The target is an aldo/keto reductase from Pseudomonadota.

Target sequence: MADEILAEAGYRVEGIQNHYSLLYRSSEQAGILDYCHDHGISFFAYMVLEQGALTGKYSPENPLPHGSIRAKIYNGMLAQLRDLTEKLAAIGQSHGATASDVAIAWAIAKGTTPIVGITKSHHIDGLLRAKGIVLTSEEIAELETLADAANVNTRGVWEREM

Starting minibinder sequence: SHNRRFEILPTGGSEPAVVVDGDKLTVRFRKKGEKRWELIKEMDANNVTAKDLEKIVERLRARGVSDTSISIVLFLVVFH

Backbone model:
Amino acid sequence: MADEILAEAGYRVEGIQNHYSLLYRSSEQAGILDYCHDHGISFFAYMVLEQGALTGKYSPENPLPHGSIRAKIYNGMLAQLRDLTEKLAAIGQSHGATASDVAIAWAIAKGTTPIVGITKSHHIDGLLRAKGIVLTSEEIAELETLADAANVNTRGVWEREM
Amino acid sequence: SHNRRFEILPTGGSEPAVVVDGDKLTVRFRKKGEKRWELIKEMDANNVTAKDLEKIVERLRARGVSDTSISIVLFLVVFH
């Protein structure tokens, strides 16, 4: 029996892949998220964690390792991100999860499919934890407000080199 | 609960698929141009573990599936 013809009555996963995070919401602002939702198109969000800047691991007191392209892009904004990353961590703590898990849960709540790095086992575990996080509309609004208040620019040359 | 089936059809590449059939969840793989599906992993749809996900990554990567497509497969497996 040809399984392709007979066995697969499920959804075909087709979509677009764009940068999307608490700090980079241009696809949402342009109406692309709504368009994808309305037309059954998957939105695959990459850079959801802003290369670690949204993990809560880094701060002005513990910055990204000097000399890397990541450090050049993100170290100057870490102080501005403090309120956001602390809120992510606080929400995570109430769910037995990390700031990273909450950022992933946020992207899911916005209707996206986050593309997280899978080569590391802690990212796999994070996906399982994020499944258990149901953010309230109030939590979503707080995160988005703090992200806006950070007033950072994550659009740059690396966006075009990706 | 419904039986739901999903296919991942990455552009120009191999075709992983996720199938939910009652309490059974399977990840399958088909080479471009082939009609037969190869079983990658079968698991309890109500108890997906990190070890299940690690095996899926290992086996799909060994078959040339991109990390992007594998991430989509993992999302579907976890959030089915």
């Amino acid at each position: 029996m040809a399984d392709e013809i007979l066995a697969e009555a499920g959804y075909r996963v087709e979509g677009i892949q764009n940068h999307y995070s608490l700090l980079y919401r241009s696809s949402e602002q342009a109406g692309i998220l709504d368009y994808c939702h309305d037309h059954g198109i998957s939105f695959f969000a990459y850079m959801v964690l802003e290369q670690g800047a949204l993990t809560g691991k880094y701060s002005p007191e513990n910055p990204l390792p000097h000399g890397s392209i990541r450090a050049k892009i993100y170290n100057g904004m870490l102080a501005q991100l403090r309120d956001l990353t602390e809120k992510l961590a606080a929400i995570g703590q109430s769910h037995g999860a990390t700031a990273s898990d909450v950022a992933i849960a946020w992207a899911i709540a916005k209707g996206t499919t986050p593309i997280v790095g899978i080569t590391k086992s802690h990212h796999i575990d994070g996906l399982l934890r994020a499944k258990g996080i149901v953010l309230t509309s109030e939590e979503i609004a707080e995160l988005e407000t703090l992200a806006d208040a950070a007033n950072v620019n994550t659009r740059g040359v690396w966006e075009r080199e990706m | 609960s419904h039986n739901r089936r999903f296919e991942i059809l990455p552009t120009g590449g191999s075709e992983p698929a996720v199938v939910v059939d009652g309490d059974k969840l399977t990840v399958r793989f088909r080479k471009k141009g082939e009609k037969r599906w190869e079983l990658i992993k079968e698991m309890d749809a109500n108890n997906v573990t990190a070890k299940d996900l690690e095996k899926i990554v290992e086996r799909l990567r060994a078959r040339g599936v991109s990390d992007t497509s594998i991430s989509i497969v993992l999302f579907l497996v976890v959030f089915h």

Every structure and every judgment about binding here comes from computation, and none from experiment.

The first round makes the edit L9D on the starting design, which serves as the template until something improves on it. L9, in the binder's first strand, rests against the target's R12. Predicted affinity is about unchanged, and the edit is not kept. D9 makes no lasting contact with the target. An aspartate could in principle pair with the arginine, but no steady salt bridge appears, and the leucine contact seems to be worth little.

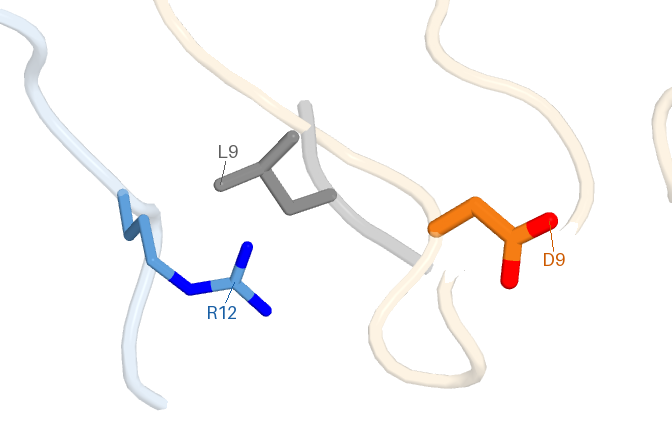
The L9D edit beside target R12, with the old side chain in gray, the new one in orange and the target in blue. Only one of the repeated predictions is pictured each time, with dashes for its possible hydrogen bonds; the description keeps to bonds found in a majority of the models.

Round 2 tries F79I near the end of the binder's second helix, where F79 lies against the target's I108, L127 and K131. Predicted affinity falls sharply. The variant has no reliable docked position, so its contacts cannot be read. Isoleucine is hydrophobic too, but it is shorter and branches next to the backbone, and it probably cannot cover the surface that the ring spans.

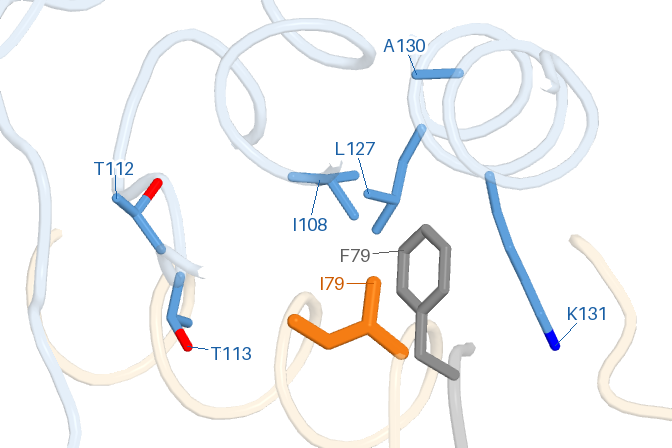
F79I, shown with target residues including I108, L127 and K131.

One helical turn earlier, F75 meets the target's I108, T113 and P114, and round 3 makes the edit F75R. This design is expected to be a much weaker binder. Its placement on the target is uncertain. A likely cause is that arginine brings a charge into a largely nonpolar patch, where it would have to shed water with little in return.

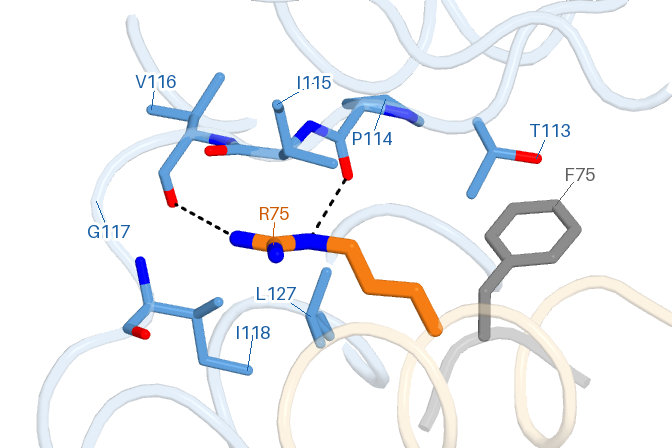
F75R, with the target stretch from T113 to I118 and L127.

Round 4, I72A, shortens a side chain of the same helix that leans on the target's F44. The result is a poorer predicted binder, and no dependable model of the complex emerges. Alanine suits a helix well, so the loss more plausibly comes from giving up hydrophobic contact with that ring than from disturbing the backbone.

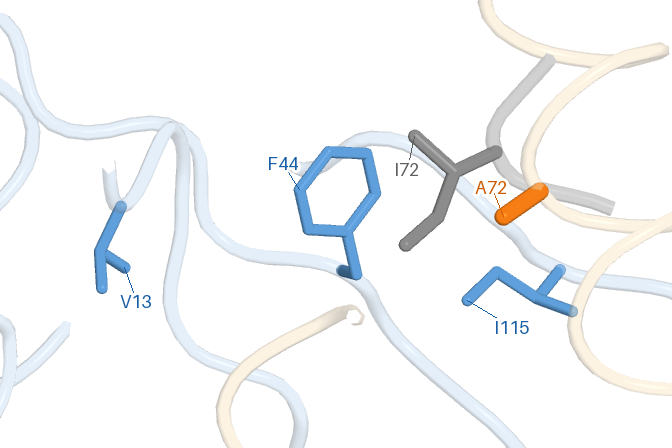
I72A near target residues V13, F44 and I115.

In round 5 the edit is S71K. This serine, also in the second helix, touches the target's I115 and hydrogen bonds to the backbone of its V116. The edit is predicted to be very harmful. With lysine, the binder cannot be placed with confidence. Serine's bond suggests a close approach between the chains, which may leave no room for a long, charged side chain.

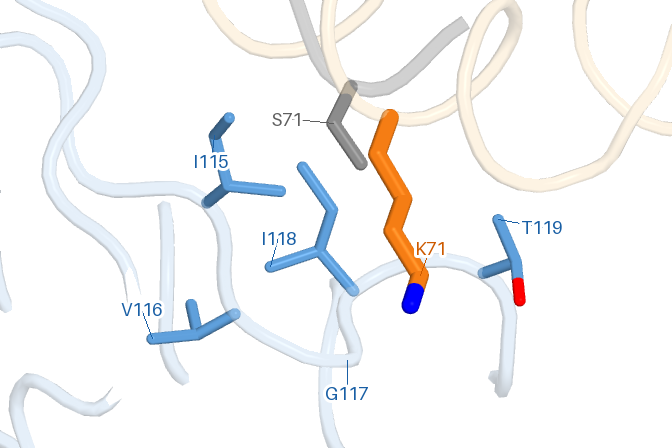
S71K alongside target residues I115 through T119.

Round 6 tests F75Y, adding a hydroxyl to the binder ring that sits against the target's I108, T113 and P114. Predicted affinity falls, though less than with arginine. The binding arrangement is again unresolved. An aromatic ring alone is apparently not enough, perhaps because the hydroxyl crowds the site or is buried without a hydrogen-bonding partner.

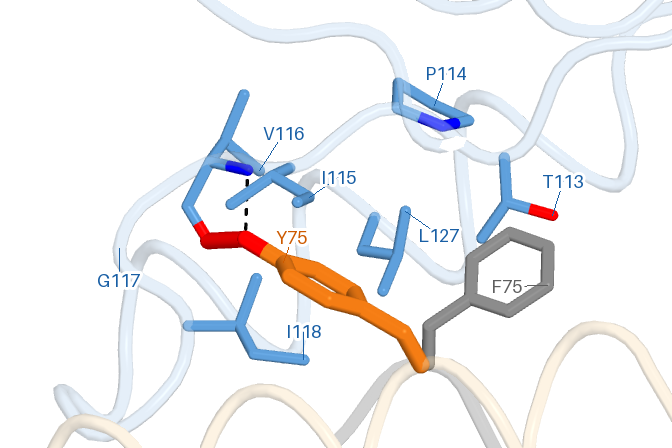
F75Y, with target residues including T113, P114 and L127.

Round 7 moves to the binder's first helix with L53P, at a leucine that contacts the target's I124 and L128. The variant is expected to be a weaker binder, and it yields no trustworthy set of contacts. Proline lacks the amide hydrogen that a helical hydrogen bond needs and offers less nonpolar surface than leucine, so both the fold and the interface could suffer.

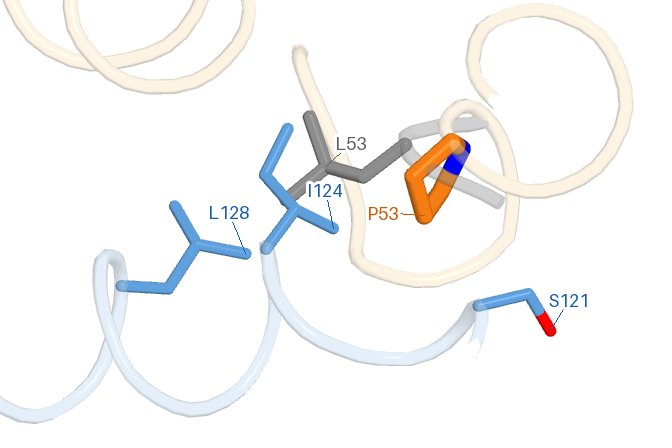
L53P near target residues S121, I124 and L128.

The edit in round 8 is R30Q, in the binder's third strand, where the arginine has no consistent target partner. It is predicted to be harmless but brings no gain, and the template stays as it is. Q30 does not engage the target either. Elsewhere, binder E7 comes to touch target R12 and binder R28 touches target L6, contacts that seem to add little.

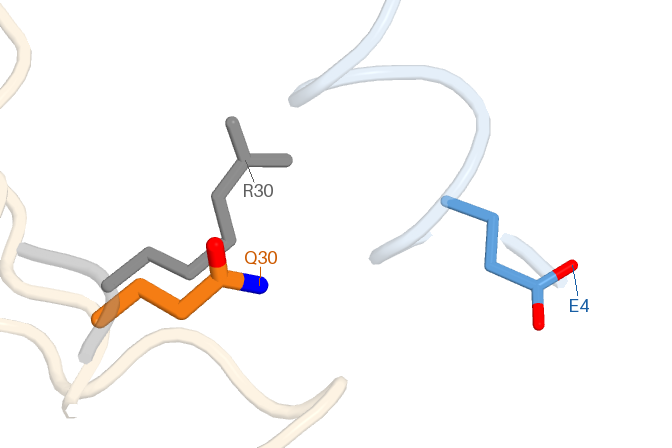
R30Q, shown with target residue E4.

Round 9 makes F75M, putting a flexible side chain in place of the binder ring that meets the target's I108, T113 and P114. The design is a poorer predicted binder, with no well-defined docking. Methionine is nonpolar, so hydrophobicity alone does not seem to satisfy this site. Taken with the arginine and tyrosine results, this suggests a need for phenylalanine's particular size, flatness and lack of polar groups.

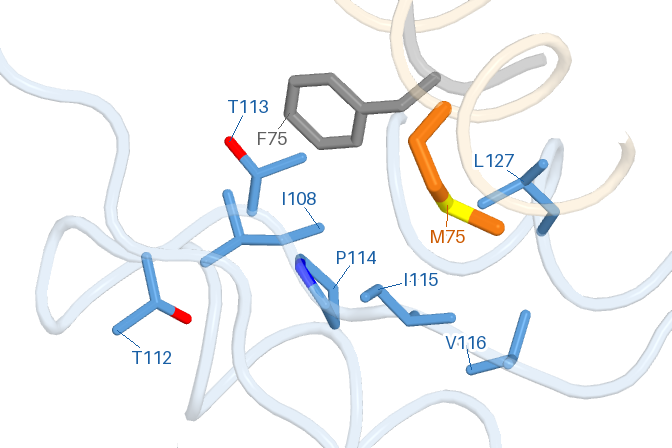
F75M among target residues including I108, T113 and P114.

In round 10, W37V changes a binder loop residue that only grazes the target's E4. Predicted affinity holds about level, so the starting design remains the template. V37 has no persistent contact, and the binder shifts its position on the target. The tryptophan, large as it is, probably contributes little to the interface.

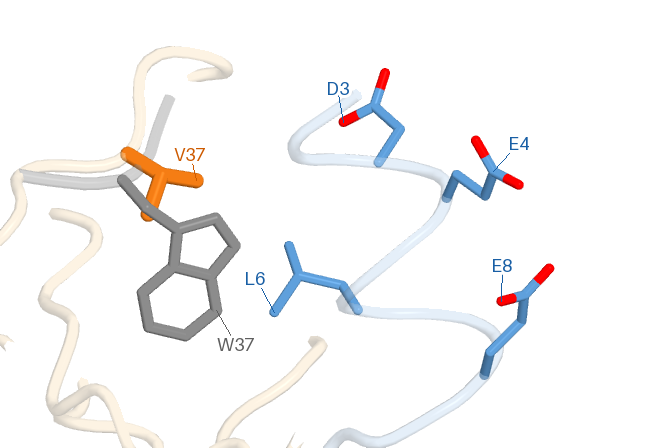
W37V with target residues D3, E4, L6 and E8.

Round 11 applies H80N at the binder's C-terminus, where the histidine makes no stable contact with the target. Predicted affinity rises, and this design becomes the template. N80 has no stable contact either, and the one change elsewhere is that binder S71 stops packing against target I115. The contacts do not explain the improvement.

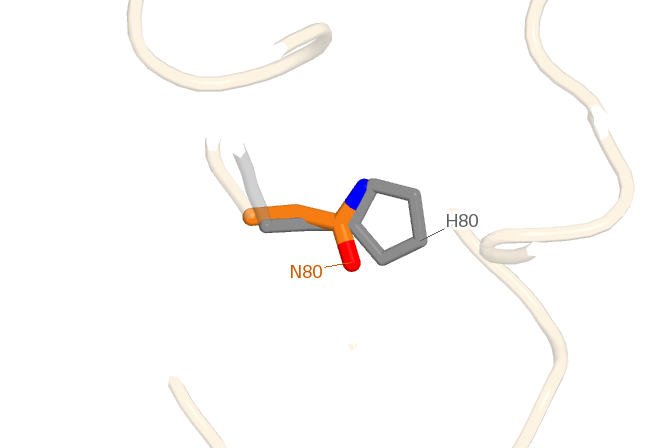
H80N, with no target residue near enough to be drawn.

Round 12 reverses a charge in the first strand with E7K. In the current template, E7 just brushes the target's V13. The variant is a better predicted binder, and the template now carries E7K+H80N. K7 itself only skims the target's Y11 and V13, but its neighbors gain contacts: binder F6 and I8 both form backbone hydrogen bonds with target Y11, and I8 also settles against target G10. Better pairing of the two backbones may account for the gain. Relief of charge repulsion could contribute, since E7 lies near the target's E8 in the starting model.

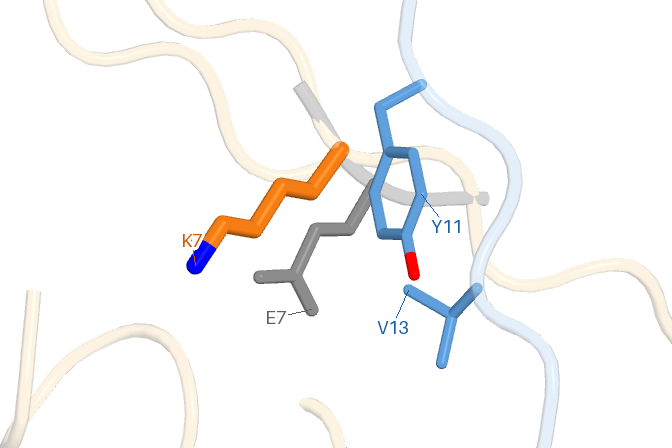
E7K beside target residues Y11 and V13.

Round 13 introduces L74F in the second helix, where the leucine lightly touches the target's I118, I124 and L127. Predicted affinity falls steeply, and the edit is dropped. The complex can no longer be modelled with confidence. Light contact need not mean spare room, and the larger, rigid ring may push the helix away from the target or upset the binder's own packing.

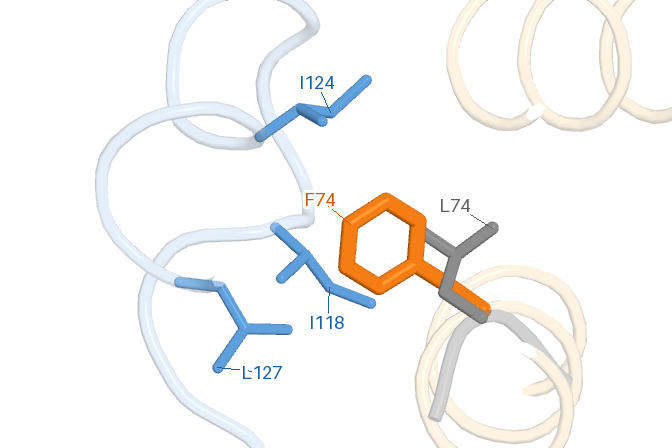
L74F with target residues I118, I124 and L127.

Round 14 makes F6V in the first strand. Binder F6 lies against the target's L6 and G10 and shares a backbone hydrogen bond with its Y11. The new design is expected to be a stronger binder, making F6V+E7K+H80N the template. V6 keeps the G10 contact and the backbone bond while losing the contact with target L6. Valine favors strand geometry, which may matter more here than the reach of a large side chain.

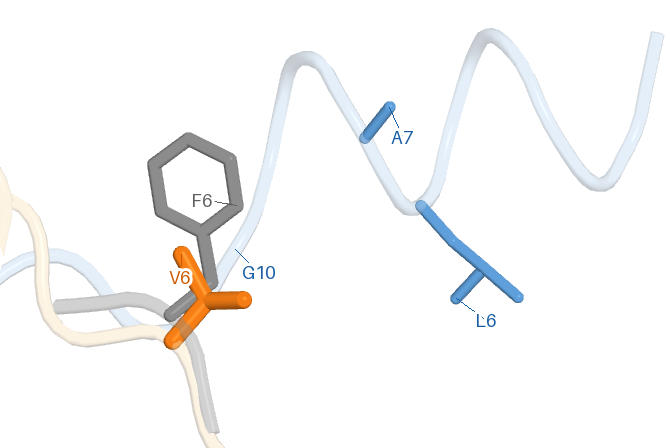
F6V near target residues L6, A7 and G10.

In round 15, R36K exchanges one positive side chain for another at a binder loop position with no regular target contact. Predicted affinity is essentially the same, and the edit is not carried forward. K36 makes glancing contact with the target's D3, while binder W37 gains packing and hydrogen bonds with that same aspartate. As in round 10, this loop's contacts seem to count for little.

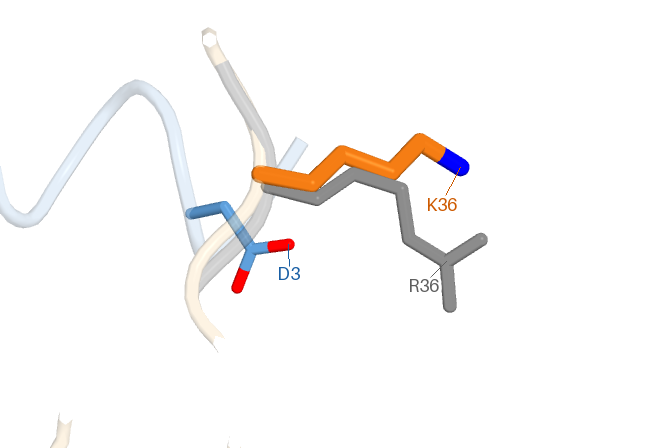
R36K, shown with target residue D3.

Round 16 tries F79Y at the second-helix ring that, in this template, rests on the target's I108 and K131. The edit is predicted to be harmful and is discarded. Y79 retains both contacts and adds a hydrogen bond to the backbone of target K131, so the contacts alone do not account for the loss. Possibly the new bond fails to repay the cost of taking the hydroxyl out of water.

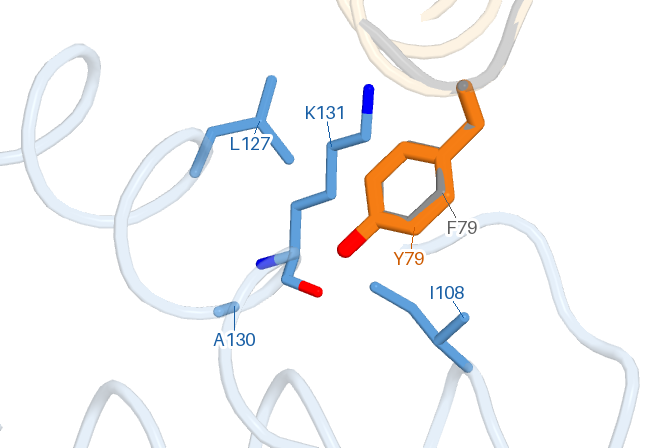
F79Y with target residues I108, L127, A130 and K131.

Round 17, S71A, removes the binder hydroxyl that bonds to the backbone of the target's V116. Predicted affinity falls, and serine stays. A71 makes only faint contact with the target's I115, V116 and I118, and the hydrogen bond is gone. Since alanine and lysine both do worse, this position probably needs a side chain that is small and can also make that bond.

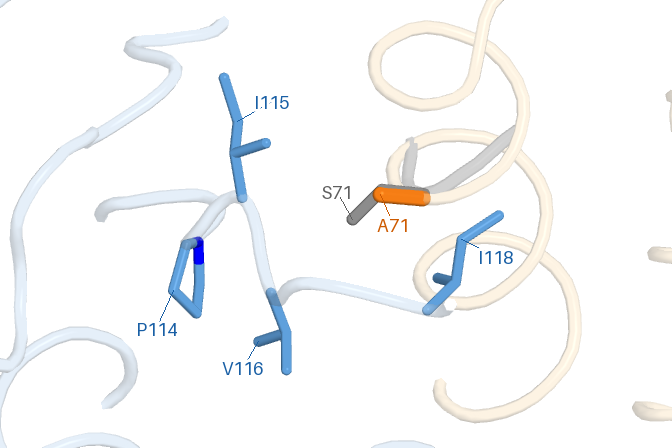
S71A near target residues P114, I115, V116 and I118.

The best design overall is F6V+E7K+H80N, a far better predicted binder than the starting design, with a confidently modelled interface.

Final sequence: SHNRRVKILPTGGSEPAVVVDGDKLTVRFRKKGEKRWELIKEMDANNVTAKDLEKIVERLRARGVSDTSISIVLFLVVFN

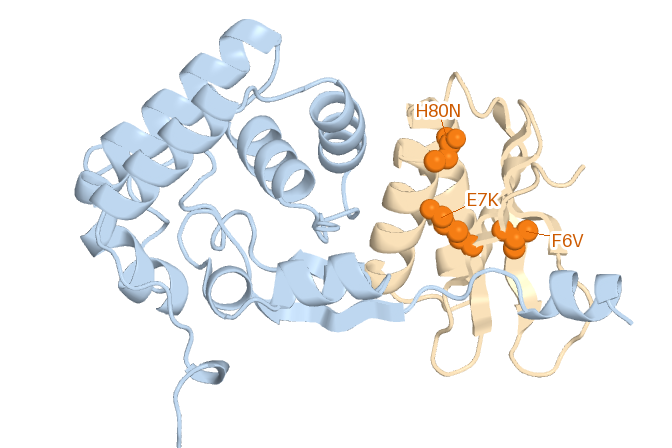
The whole final complex, with the target in pale blue, the binder in pale orange and the side chains of F6V+E7K+H80N as orange spheres.

The predictions favor a binder that lays a closely fitted, mostly nonpolar helix on this target. Phenylalanine is preferred over every replacement tried at binder position 75, against target I108, T113 and P114, and at 79, against target I108 and K131. Position 71 favors serine, bonded to the backbone of target V116. Aliphatic side chains suit the surrounding positions: isoleucine at 72 for target F44, leucine at 74, and leucine at 53 in the first helix for target I124 and L128. Binder V78 contacts target L127, L128 and K131, and binder V57, D67 and I70 gather around target I118, though these positions are untested.

The binder's first strand pairs with the backbone of target Y11 and V13 through V6 and I8, and here the predictions favor valine over phenylalanine at 6 and lysine over glutamate at 7. Asparagine is favored at 80 for no evident reason, while the edits tried at 9, 30, 36 and 37 make little difference. The changes to avoid are predicted to lie in the helices: a long charged side chain at 71 or 75, tyrosine or a nonaromatic residue in place of either phenylalanine, trimming 71 or 72 to alanine, an aromatic ring at 74, and proline at 53.